User: The target is a DUF3846 domain-containing protein from Oscillospiraceae: MSQWKITKLVLSLRRENKRPGETASIHQTYKEAEITPALLEDMRSLLLQGKITRVEIDNETEYIGMSIFIEGQKSQIGIVDEMNEVVYYYSNGSQSQKPVDIGSSTFEEWMICNQPETMLSILSKFIESGERLDTVLWESEEV
The starting binder is a 64-residue minibinder: MSRKERIKRRIKLKIKMHLRAIAEDYYENLEDYFERNREYVEELFEDLSPEDAEEQKEELKKEF

Structure prediction before any mutation:
């Protein structure tokens, strides 16, 4: 029986007082040994403060990863299952394909999570077990 | 499958996931996508050498 664990974490942090020529965000990459409970609690705090614009998480042993794009109260959440060649998208249950911007990215409205606590719950479940939170809707697509 | 090929597959799948999430006709082509999402794309390719990253970008442009 293998134990689920995150092997890579990338946090994109919004720059304060951006100067001309600087990127909008700074990314920080953490390897498995650096992904401690303290780091994850710091990440949660930064997410609640609205300072994180993207989270990338990978388990490079099980080949499953998560990507979250974040701006304000809105996020878009996806999970890649490399072994099964499937992607999963959080769905808010609408069928609206109207474009919604998150930072410099644009997504279809049905994919948008408008509740930060729901996004945090999805993130926590994935970090803990590699599983999708089962109290929300997901759309899957074989690739 | 080698480690390099698995990294390339992960990158391709993440790009496909991001493109699927975006409204139809938003990008003119994959090069437009790479340019407008430079920061994200740079992060995706960070685990490949610069040479391997450029090779895969060219392969993806032909595929997509």
């Amino acid at each position: 029986m293998s134990q689920w664990k995150i092997t890579k974490l990338v946090l994109s942090l919004r720059r304060e007082n951006k100067r001309p020529g600087e990127t909008a965000s700074i990314h920080q990459t953490y390897k498995e040994a650096e992904i401690t409970p303290a780091l994850l609690e710091d990440m949660r705090s930064l997410l609640l403060q609205g300072k994180i614009t993207r989270v990338e998480i990978d388990n490079e042993t099980e080949y499953i990863g998560m990507s979250i794009f974040i701006e304000g109260q809105k996020s878009q959440i996806g999970i890649v299952d490399e072994m099964n060649e499937v992607v999963y998208y959080y769905s808010n249950g609408s069928q609206s394909q109207k474009p919604v911007d998150i930072g410099s990215s644009t997504f279809e409205e049905w994919m948008i999570c408008n509740q930060p606590e729901t996004m945090l719950s999805i993130l926590s479940k994935f970090i803990e077990s590699g599983e999708r939170l089962d109290t929300v809707l997901w759309e899957s697509e074989e690739v | 499958m080698s480690r390099k090929e698995r990294i390339k597959r992960r990158i391709k799948l993440k790009i496909k996931m991001h493109l699927r999430a975006i409204a139809e006709d938003y990008y003119e082509n994959l090069e437009d996508y790479f340019e407008r999402n430079r920061e994200y794309v740079e992060e995706l390719f960070e685990d490949l050498s610069p040479e391997d990253a450029e090779e895969q970008k060219e392969e993806l442009k032909k595929e997509f």
Where do they meet?

Expert: Mostly on the target's strands. Binder helix 1 crosses nonpolar V80, V87 and F69 and acidic E56 and D58, the following loop reaches T106, and helix 2 lies by V10 and H27. Every structure and binding effect here is a prediction, unchecked by measurement.

User: The first round pairs L13I with E43K. Binder L13 touches target V80, E82 and V143; E43 touches V10 and H27, hydrogen-bonds to S12 and pairs with R54. What happens?

Expert: The pair ranks worse, with no reliable placement, so the start remains the working design. Lysine may be repelled by target R54, but either substitution could be responsible.

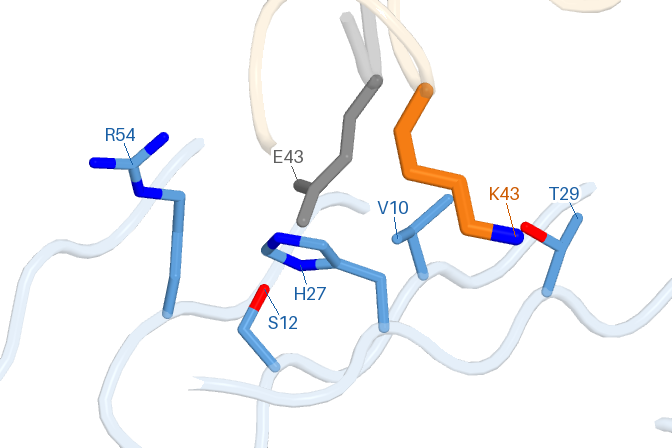
E43K near target V10, H27 and R54, with the old side chain gray, the new orange and target residues blue. Throughout, dashed lines are the polar contacts of just the one model drawn; the text follows the consensus of the predictions, so the two can differ.

User: What about R3I, in helix 1, where R3 makes no lasting contact?

Expert: It ranks about the same and is dropped. Isoleucine finds no steady partner either.

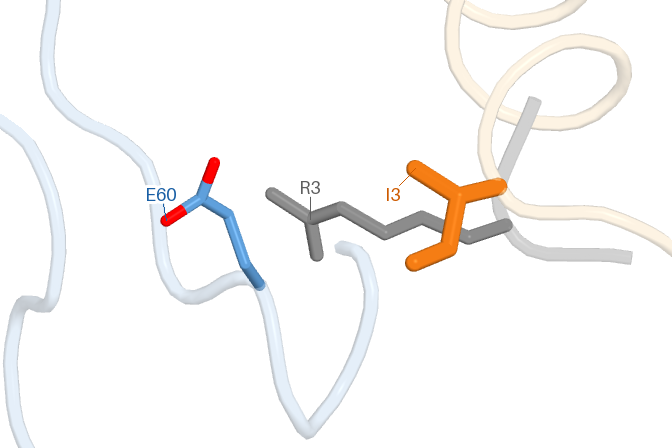
R3I with target E60.

User: Next are K14N and E39Q. K14 forms salt bridges with target E56 and D58; E39, in helix 2, touches T23 and hydrogen-bonds to A24's backbone.

Expert: This ranks worse, and its position is uncertain. Each substitution removes a charge, and asparagine cannot replace those salt bridges, a plausible cost.

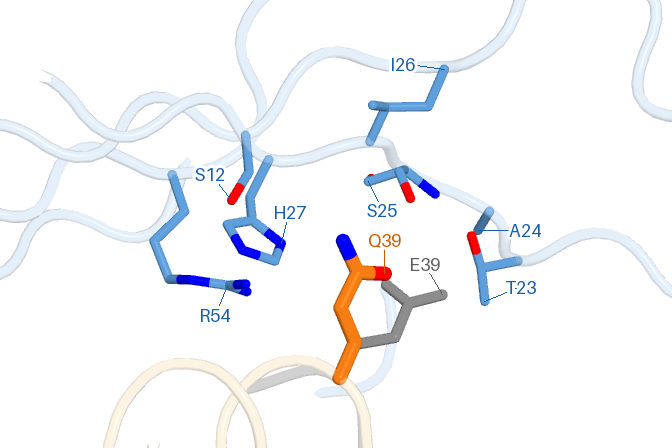
E39Q, laid onto the earlier design's pose, near target T23, A24 and S25.

User: And K14T with A21W? Besides K14's salt bridges, this involves A21, which lies against target F107 and M111 and bonds backbone to backbone with E108.

Expert: It ranks worse, without a trustworthy pose. Lost charge pairing, crowding by tryptophan, or both could explain it.

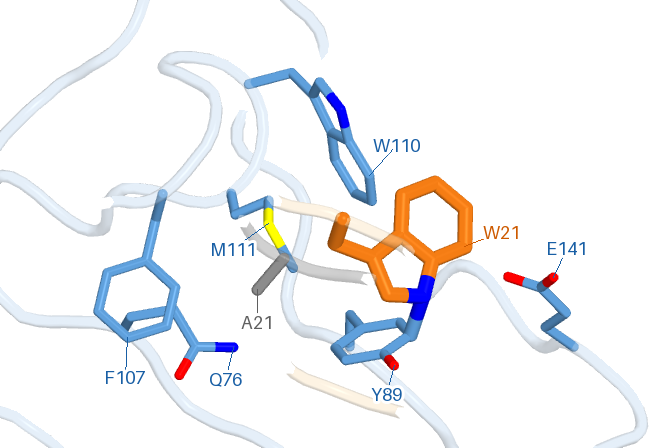
A21W among target Y89, F107 and M111.

User: How about L13I with E39R, changing the leucine on target V80 and the glutamate by T23 and A24?

Expert: The variant ranks worse and cannot be placed reliably. Branching at 13 or charge reversal at 39 might be the cause.

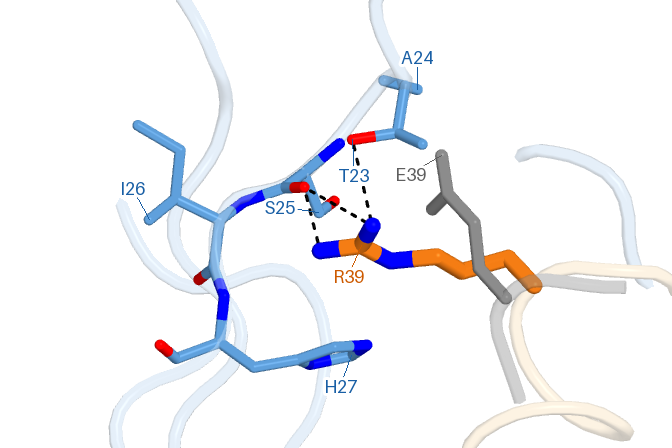
E39R near target T23, A24 and S25.

User: Now L13E and I22G. L13 meets target V80, E82 and V143, while loop residue I22 rests on T106.

Expert: The ranking holds level, and neither is kept. E13 still reaches V80 and V143, and G22 only grazes T106 through E108. Neither original side chain seems essential.

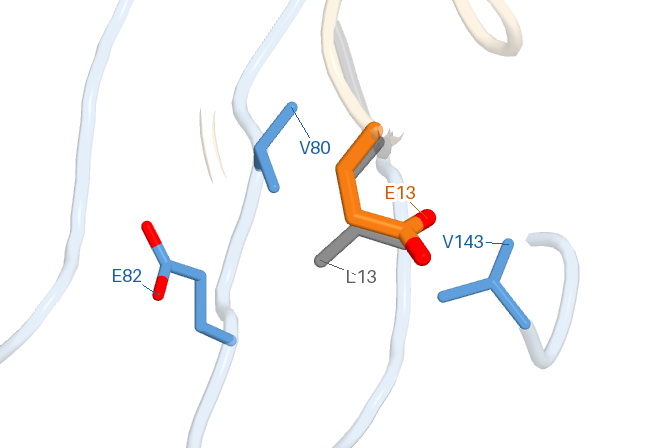
L13E beside target V80, E82 and V143.

User: What does E43V do alone? The glutamate touches target V10 and H27 and bonds with S12 and R54.

Expert: It ranks far better and becomes the working design. Valine keeps the V10 and H27 contacts while giving up both polar bonds, so this patch probably prefers a small nonpolar group to a partly buried charge. Elsewhere, binder R10 gains a salt bridge with target D58, though R20 and A21 lose their bonds to E108.

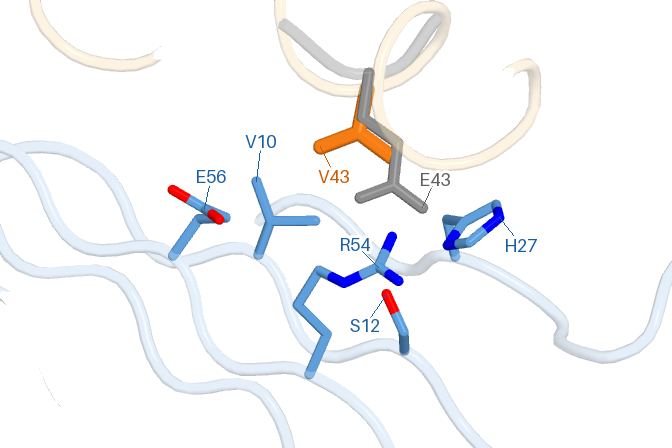
E43V near target V10, H27 and R54.

User: Then H18Y with A23F? H18 lies against target F69 and F107 and hydrogen-bonds to S105; A23 brushes T106 and E108.

Expert: Together they rank worse. Y18 keeps F69 and bonds to E56 but loses F107 and S105, while F23 only skims T106. The R10 bridge to target D58 also goes. Histidine may simply fit better, though the effects aren't separated.

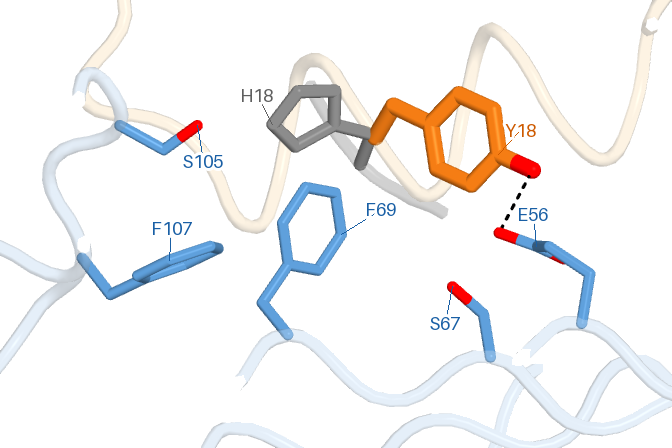
H18Y among target E56, F69, S105 and F107.

User: Consider K14E and E39Q. K14 pairs with target E56 and D58 and also reaches I57 and V80; E39 contacts T23 through S25, plus H27.

Expert: That ranks far worse, with no dependable pose. A glutamate facing two target acids is the likely problem, although E39Q may contribute.

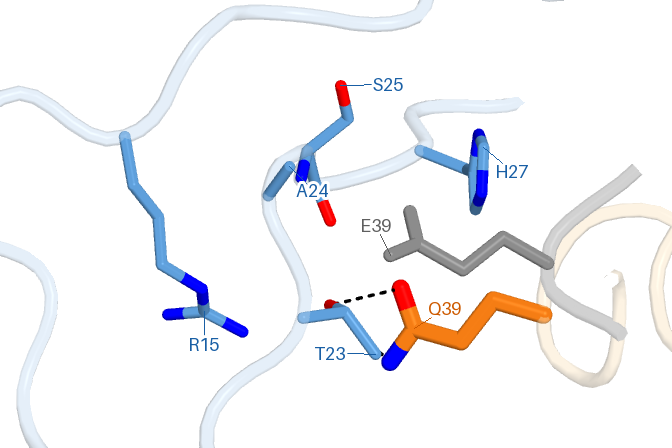
E39Q near target T23, A24, S25 and H27.

User: What of R6H and R20H? R6 touches target Y63; R20 pairs with E141, touches V143 and bonds to E142's backbone.

Expert: These rank better, and both join the working design. H6 stays on Y63, H20 hydrogen-bonds to E141 and keeps V143, and binder K16 now touches V143. The contacts don't clearly explain the gain or assign the credit.

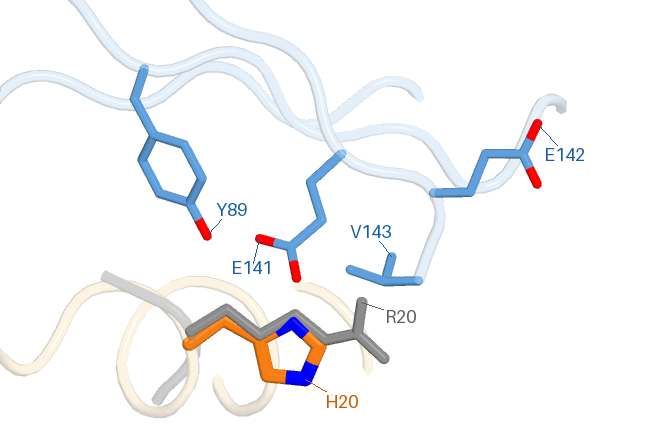
R20H near target E141, E142 and V143.

User: In the loop, A23V comes with E24P. A23 lies along target T106 through E108, with a backbone bond to T106; E24 has no steady partner.

Expert: The result ranks better, so both carry forward. The backbones of V23 and A21 now bond to target E108, I22 reaches P99 and Y26 bonds to T106. P24 makes no lasting contact, but may stiffen the loop in a useful shape.

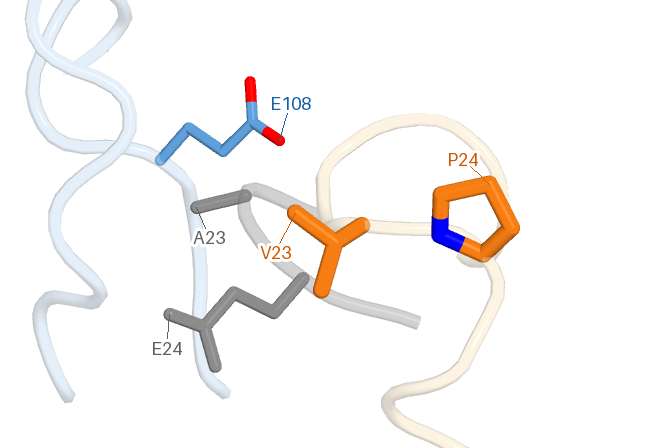
A23V and E24P near target E108, with the old binder laid onto the new pose.

User: And I22S with E28K? I22 rests on target P99, T106 and F107, while E28 has no regular contact.

Expert: They rank about level and are left out. S22 makes only glancing contact and K28 nothing steady. The loop's bonds to E108 disappear, perhaps offset by A21 reaching target Y89 and V23 reaching P99.

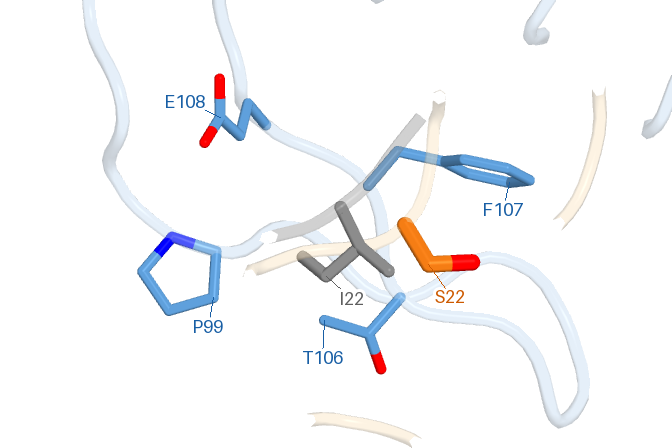
I22S near target P99, T106 and F107.

User: How do R9M and V43K fare? R9 bonds to target E82's backbone and pairs with E85; V43 sits on V10 and H27.

Expert: They rank far worse. M9 merely touches E82, and K43 loses V10, keeping H27 and bonding to T29. Both the lost salt bridge and a charge on the nonpolar patch could hurt.

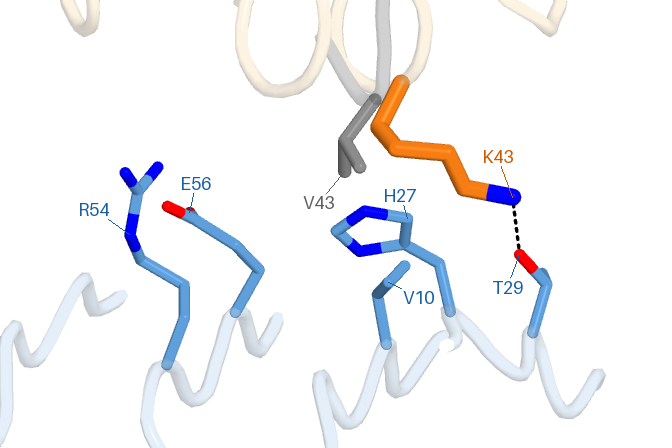
V43K near target V10, H27 and T29.

User: Take L13H with E39R. L13 touches target V80 and E82; E39 lies by T23 and A24 and bonds to the A24 and S25 backbone.

Expert: This combination ranks far worse. H13 keeps leucine's partners, while R39 touches T23 and bonds to S25 but loses A24. Arginine may be unable to accept the backbone hydrogen bonds that glutamate does, though H13 could share the blame.

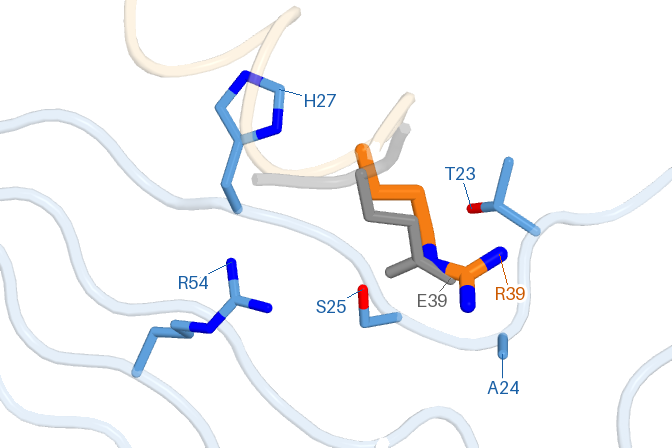
E39R beside target T23, A24 and S25.

User: What about L13Y and Y26W? L13 is on target V80 and E82, and Y26 touches and hydrogen-bonds to T106.

Expert: The ranking barely moves, and the working design stays. Y13 adds E85 and V143, and W26 spreads over S104 through T106. Losses elsewhere, including the R10 bridge to target D58, may cancel these additions.

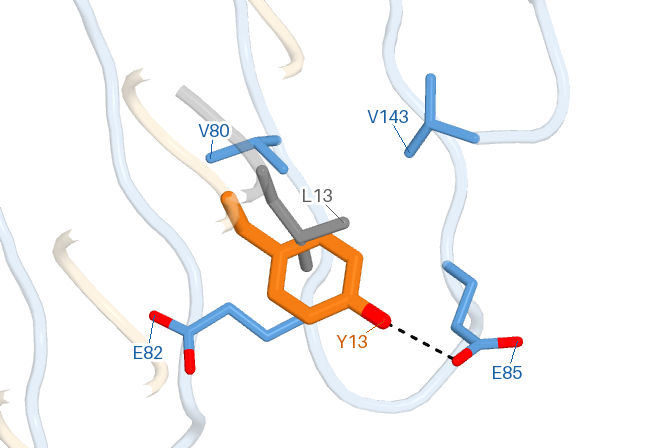
L13Y among target V80, E82, E85 and V143.

User: And Y26K alone, replacing that ring against target T106?

Expert: It ranks worse. Lysine hydrogen-bonds to T106 and S104's backbone, but the ring's packing is gone, as are the loop's bonds to E108. Since tryptophan was tolerated, an aromatic surface probably matters here.

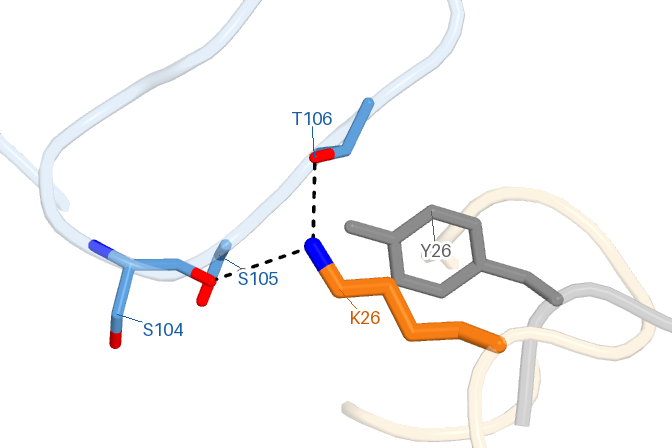
Y26K near target S104, S105 and T106.

User: Which design is best overall?

Expert: The one carrying R6H, R20H, A23V, E24P and E43V, which ranks far better than the start and has a confidently predicted interface: MSRKEHIKRRIKLKIKMHLHAIVPDYYENLEDYFERNREYVEVLFEDLSPEDAEEQKEELKKEF

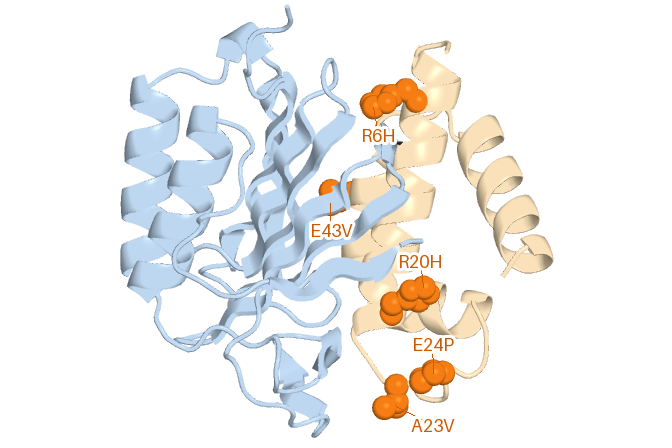
The final complex, target pale blue and binder pale orange, with side chains that differ from the start as orange spheres.

User: So what does this target want from a binder?

Expert: The predictions most clearly favor a small nonpolar residue at binder 43, on target V10 and H27, and an aromatic at 26, against T106. They also favor histidines at 6 and 20, and V23 with P24, each tested only as a pair. Untested M17 covers target V80, V87 and Y89, while positions 3 and 22 look tolerant and 13 accepts some variety.

Paired substitutions suggest keeping R9 and K14 positive for target E85, E56 and D58, H18 against F69 and F107, A21 small, and E39 by the A24 and S25 backbone. The predictions disfavor lysine at 26 and, less certainly, lysine at 43, arginine at 39 and an acid at 14.